# Antibody Fv variants against a Cellvibrio DUF1150 family protein

The target was a DUF1150 family protein from unclassified Cellvibrio.

Target sequence: MSESITYALKVIPDDKEIPCHLSELKKDDLFYLVQASKKSELLVATDNAFQSNVNGQTIWSIPHEAHA

Starting Fv, numbered sequentially along each chain: VH: EVQLVESGGGLVQPGGSLRLSCAASGFSFDASTMNWVRQAPGKGLEWVGEILDEKFGYTTHYAESVKGRFTISRDDSKNSLYLQMNSLKTEDTAVYYCARKPQGIFFAGQMIMINSPWGQGTTVTVSS VL: DIVMTQTPLSLSVTPGQPASISCKSSQSLLANLDYNLLNWVLQKPGQSPQRLIYEASNRLSGVPDRFSGSGSGTDFTLKISRVEAEDVGVYYCMQTLSPWTFGQGTKLEIK

Structure prediction before any mutation:
Amino acid sequence: MSESITYALKVIPDDKEIPCHLSELKKDDLFYLVQASKKSELLVATDNAFQSNVNGQTIWSIPHEAHA
Amino acid sequence: EVQLVESGGGLVQPGGSLRLSCAASGFSFDASTMNWVRQAPGKGLEWVGEILDEKFGYTTHYAESVKGRFTISRDDSKNSLYLQMNSLKTEDTAVYYCARKPQGIFFAGQMIMINSPWGQGTTVTVSS
Amino acid sequence: DIVMTQTPLSLSVTPGQPASISCKSSQSLLANLDYNLLNWVLQKPGQSPQRLIYEASNRLSGVPDRFSGSGSGTDFTLKISRVEAEDVGVYYCMQTLSPWTFGQGTKLEIK
């Protein structure tokens, strides 16, 4: 079966976290990656999410730095 | 192609000042945390400081050995990083490198590092 | 600051023989998604530093497979399975979890 889906928790004003697909992340967004119920360190997008085609599947990627 | 080119090194007397520049290309400089690292002759690498980007107010952090004497700044419109060095000491003699904070990319369930090479460095000599 | 301790500080190796360099950190470098924020960097004579290994064990593109990294948390190792003349230089471990800190460096020479 498919692997666990990785998604983002985008940080917006008032310390709110909103779940979103990786494809929705834009340059400068603050976010966490969530994988198998584990939350990453806080990250900042250094560019917009982009897609690749690998073996006929769309794979979304997000460039980032660790924040603080 | 990521490139970083340092300049502005030279010979200066103790107590003097010098300003280093780093020209960046091939990446989103304005969205990158930038660092200065130095290497004294025959010695190892030493972190000097960092500057964050505009969304974080260009916040800076410095190693204790240079705090209060060195100032990092940047000009995003020119893709340039600067190091203003004041009250120079002989122990500040080193090759100075600029470097981009390591960049990650999340791809297919994995965190992958985007290679960000260092510049060639610029030499600062503080001597009487 | 996270202190990085390398051993040995100097290695002299006969060509074709293996080499091993240890790096220990004063704090765990393990990130929340189980990757280690530990890099290995080589500075060849007269050159600027270049990264060899990221996330403790992953080789950067173009790095020969005779280089391997291992370890997790606070204890890390760089191995060269068969040392070649082009491998001479100073090897640094480097952590990027916090303000960057480097090991003291290990100078690799050929006997």

All structures and binding effects described here were computed, not measured.

## Heavy-chain loops facing target E65 and D28

The first candidate carried VH T33L, replacing a CDR-H1 threonine that hydrogen-bonded to target E65 through both backbone and side chain. The change was predicted to be deleterious relative to the starting design. No reliable model of the complex emerged, but leucine lacks a hydroxyl and presumably could not satisfy the glutamate.

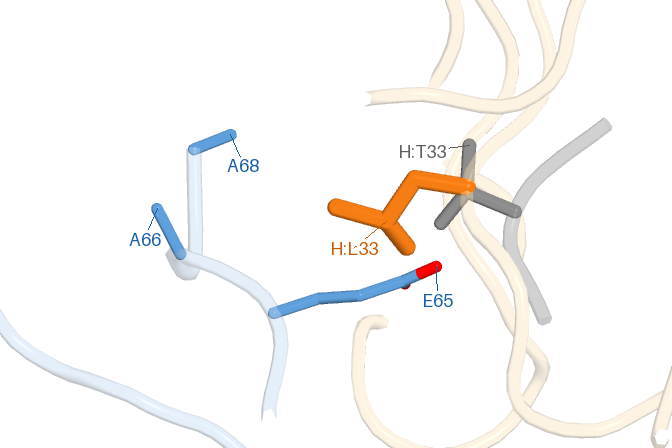
VH T33L beside target E65, A66 and A68, with the old side chain gray, the new one orange and target residues blue. In every panel, a dashed line is a polar contact in that particular model; the text goes by what most predictions agree on, which may be fewer bonds.

VH K55V removed a CDR-H2 lysine that lay against target D28 and V44 and formed a salt bridge with the former. Predicted affinity decreased, and the starting design remained the current lead. The binding geometry was uncertain, although a short, uncharged valine could not have kept the ion pair.

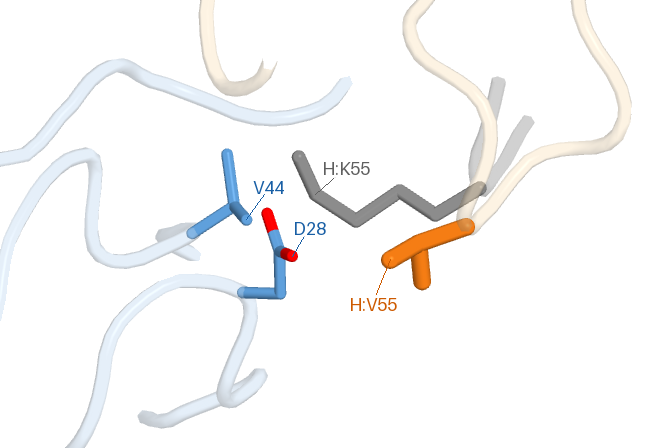
VH K55V with target D28 and V44.

VH G104Y added a side chain to a CDR-H3 position whose backbone paired with that of target H64. Predicted affinity increased greatly, and this candidate became the current lead. Tyrosine preserved the pairing, added a hydrogen bond from its backbone to H64 and rested against the histidine. Its ring probably covered surface that glycine had left bare, and replacing glycine may also have stiffened the loop.

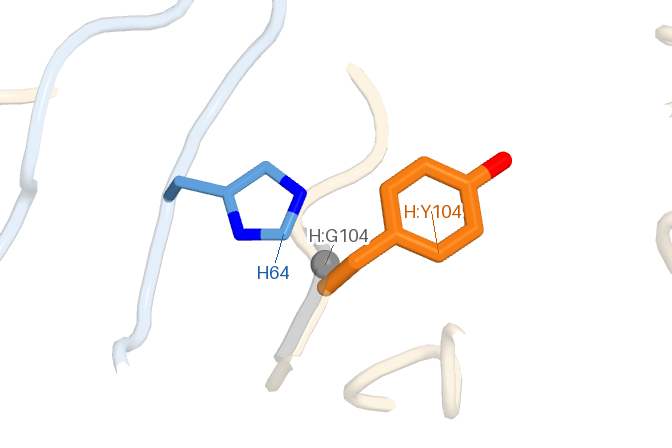
VH G104Y with target H64.

## CDR-H3 and the surrounding loops

VH S32M/Y104F/A108Y altered the tyrosine on target H64, together with a serine that grazed target E65 and an alanine that grazed target I59. The combination was predicted to be strongly deleterious. VH F104 kept the H64 contacts, VH M32 met target T46, and VH Y108 lay on target I59 while hydrogen-bonding to target Q57. These contacts did not explain the loss, and no single change could be blamed.

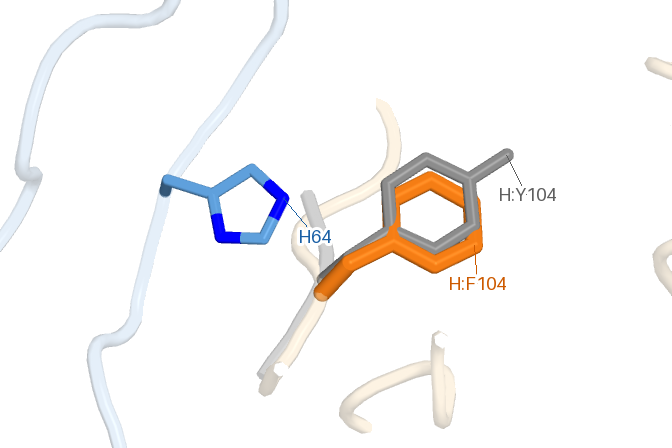
VH Y104F with target H64.

The next candidate combined VH A31G/F107I with VL L33F. The alanine had contacted target T46, the phenylalanine target V54 and I59, and the leucine target K38 and S40. Predicted affinity decreased. VH G31 only brushed the target, whereas VH I107 added target S61 to its partners and VL F33 added target L33 and Q35. Thinner packing at VH 31 or a lost backbone hydrogen bond from VH F106 to target S61 may have contributed, but the effects were not separated.

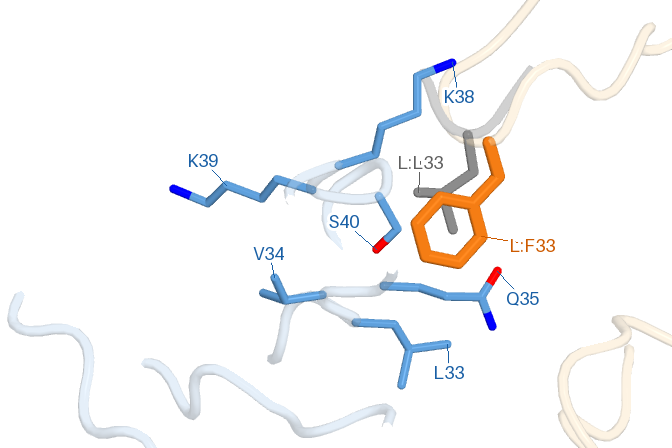
VL L33F with target L33, Q35, K38 and S40.

VH K55L put leucine in place of the lysine spanning target D28 and V44. This was predicted to be strongly deleterious, and the Fv could not be placed with confidence. As with valine, hydrophobic bulk appeared to be no substitute for a positive charge beside the aspartate.

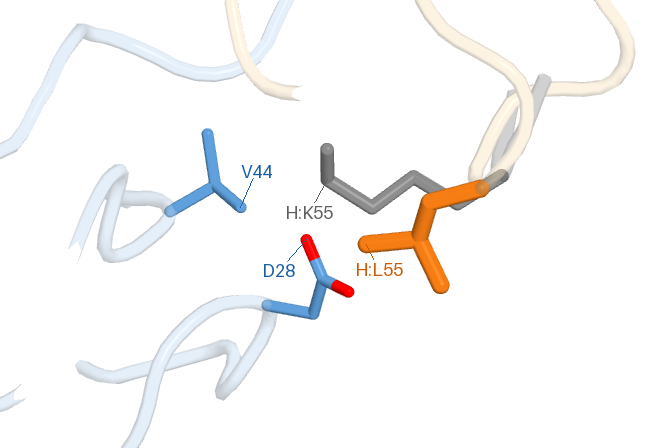
VH K55L with target D28 and V44.

VH Y104R exchanged the ring resting on target H64 for a flexible, charged side chain. Predicted affinity decreased sharply. Arginine still contacted H64 and even formed a salt bridge with target E41, although VH Q103 and F106 lost contacts with target T46 and S61, respectively. The new ion pair probably did not repay the loss of a rigid aromatic surface.

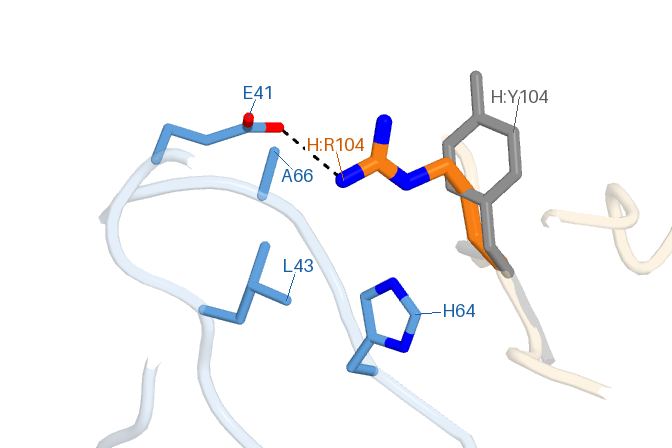
VH Y104R with target E41, L43, H64 and A66.

VH F106N replaced a phenylalanine that sat among target T6, L22 and L33 and paired its backbone with target I62. The change was predicted to be strongly deleterious. No dependable complex was obtained, but a small polar amide would probably fill this largely hydrophobic site poorly.

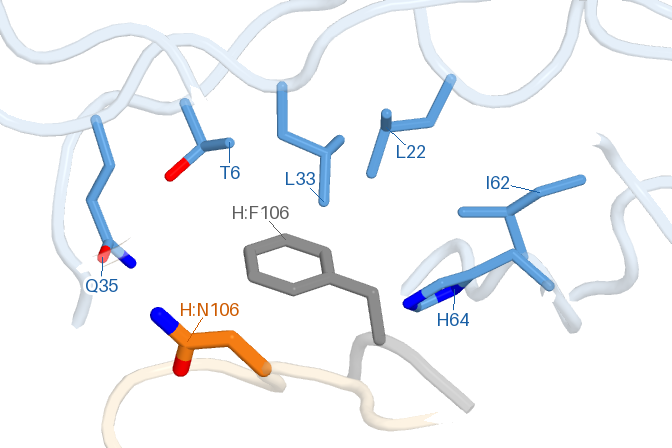
VH F106N, laid onto the earlier design's pose, with target T6, L22, L33 and I62.

## The surface around target V44, H64 and E65

VH D53M replaced a CDR-H2 aspartate that had no stable target contact in the current lead and had lain near target D28 in the starting design. It was predicted to be strongly beneficial and was carried forward with VH G104Y. Methionine settled against target V44 and E65. The gain plausibly came from both adding nonpolar contact and removing a negative charge from an acidic neighborhood.

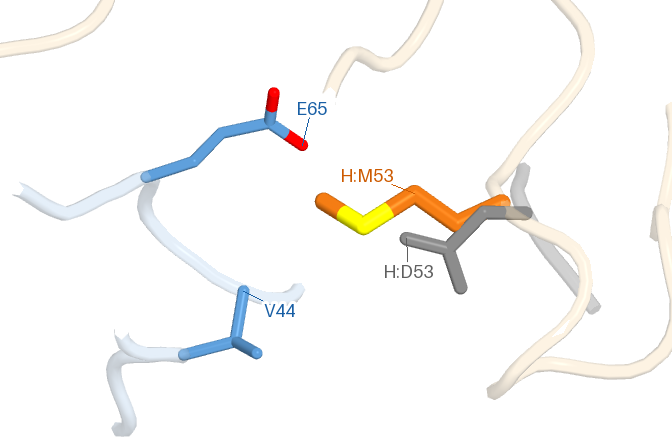
VH D53M with target V44 and E65.

VH Y104T shortened the side chain that covered target H64. Predicted affinity decreased greatly. Threonine retained the backbone hydrogen bonds but no longer lay against the histidine, suggesting that those bonds alone did not account for the value of tyrosine.

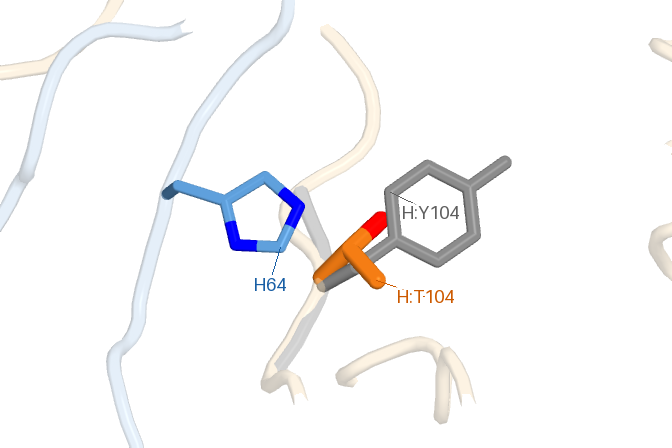
VH Y104T with target H64.

VH A31L/M111F was tested together with VL Y35R. The alanine had touched target T46, the methionine target L33 and H64, and the tyrosine, only marginally, target E41. Predicted affinity increased, and all three changes entered the current lead.

VH L31 extended across target K27, D28 and T46, VH F111 kept the methionine's partners, and VL R35 stayed at the fringe of target E41. Nearby, target K27 traded a salt bridge with VH D30 for a hydrogen bond with VH S28, while VH K55 lost some packing but regained its salt bridge to target D28. Fuller hydrophobic packing may have helped, although no individual change could be credited.

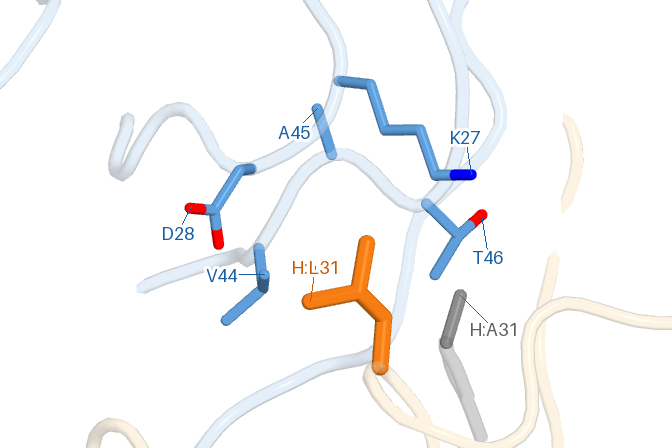
VH A31L with target K27, D28 and T46.

VH T33R placed a positive charge where threonine hydrogen-bonded to target E65. The change was predicted to be strongly deleterious. Arginine formed a salt bridge with E65, but the threonine's hydrogen bonds disappeared, and VH S28, L31 and M53 lost contacts with target K27, D28 and V44, respectively. Together with the leucine result, this suggested a site suited to a small polar residue.

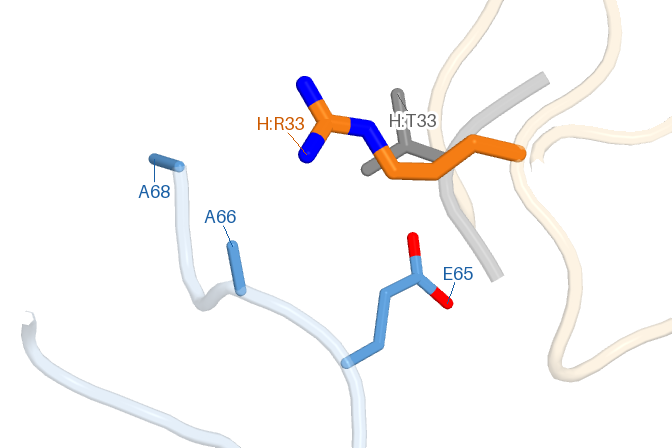
VH T33R with target E65, A66 and A68.

## Target D28 and the K38–E41 loop

VH K55Y substituted an aromatic ring for the lysine, which now engaged the backbone and carboxylate of target D28 and leaned on target V44. Predicted affinity decreased steeply. Tyrosine lay on target L30 instead, and that contact apparently could not offset the loss of the lysine's interactions.

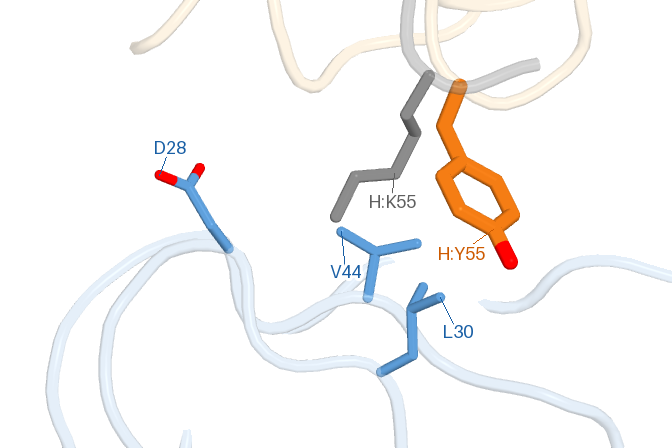
VH K55Y with target D28, L30 and V44.

Another candidate joined VH S28E/K55I to VL N32Y. The serine had hydrogen-bonded to target K27, the lysine had held target D28, and the asparagine had bonded to the backbone of target K39 and S40. The set was predicted to be deleterious. VH E28 gained a salt bridge to target K27, but VH I55 kept only target V44, and VL Y32 lay on target S40 and E41 without the backbone bonds. The polar interactions lost probably outweighed those gained.

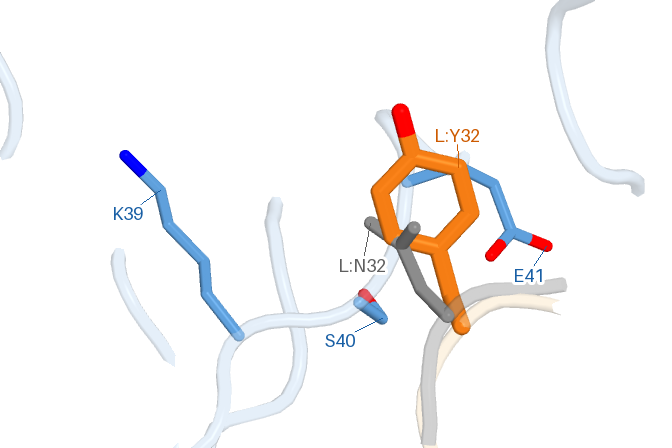
VL N32Y with target K39, S40 and E41.

VH K55H/K101Y/G109V changed the lysine at target D28, a second lysine that contacted target E65 and the backbone of target A66, and a glycine whose backbone bonded to target Q35. Predicted affinity decreased. VH H55 hydrogen-bonded to target D28 without a salt bridge, VH Y101 lost the bond to target A66, and VH V109 kept its bond while reaching target S4. Removing two positive charges from an acidic surface was a plausible cause, though not an isolated one.

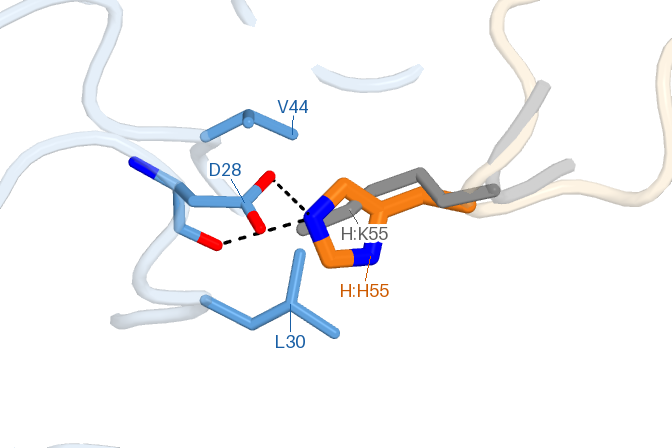
VH K55H with target D28, L30 and V44.

VL R35K exchanged a CDR-L1 arginine that scarcely reached target E41 for lysine. The change was predicted to be neutral and was not retained. Lysine formed a salt bridge with E41, while VL N32 lost its hydrogen bond to the backbone of target S40, so the two effects may have cancelled.

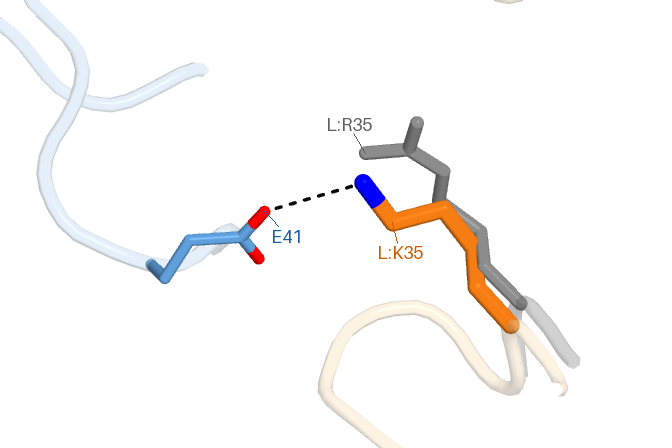
VL R35K with target E41.

## The interface as a whole

The best candidate carried VH A31L/D53M/G104Y/M111F and VL Y35R. Its predicted affinity was far higher than that of the starting design, and its interface was modelled with confidence.

Final Fv: VH: EVQLVESGGGLVQPGGSLRLSCAASGFSFDLSTMNWVRQAPGKGLEWVGEILMEKFGYTTHYAESVKGRFTISRDDSKNSLYLQMNSLKTEDTAVYYCARKPQYIFFAGQFIMINSPWGQGTTVTVSS VL: DIVMTQTPLSLSVTPGQPASISCKSSQSLLANLDRNLLNWVLQKPGQSPQRLIYEASNRLSGVPDRFSGSGSGTDFTLKISRVEAEDVGVYYCMQTLSPWTFGQGTKLEIK

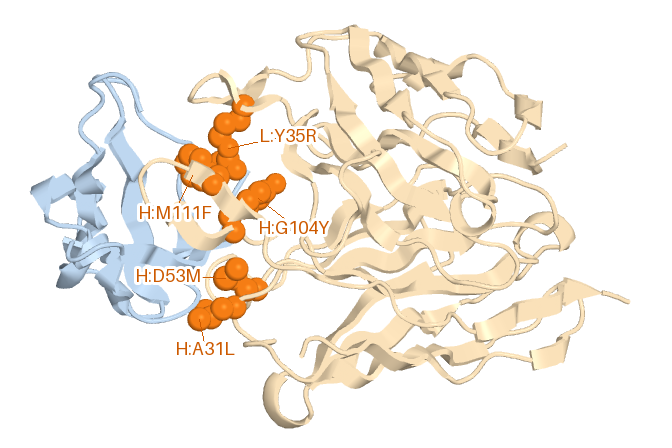
The final complex, with the target pale blue, the Fv pale orange and side chains that differ from the start as orange spheres.

The predictions favored a hydrophobic CDR-H3 whose backbone paired with the target strand at I62 and H64. Tyrosine was preferred at VH 104, against target H64, and phenylalanine at VH 106, among target T6, L22 and L33. VH I105, F107 and F111 extended this nonpolar surface. Whether the tyrosine hydroxyl mattered remained open, because phenylalanine was tried at VH 104 only in combination.

Around target D28 and E65, the predictions favored specific polar partners: a small hydroxyl-bearing threonine at VH 33 and a long, positive lysine at VH 55, with uncharged methionine at VH 53 over target V44. Support for leucine at VH 31, lysine at VH 101 and a backbone-binding asparagine at VL 32 was less direct, coming from combined changes.

The predictions disfavored larger residues at VH 33, aspartate at VH 53, aliphatic or aromatic replacements at VH 55, small or charged residues at VH 104, and a small polar residue at VH 106. New salt bridges did not raise predicted affinity when they came at the expense of existing hydrogen bonds or packing.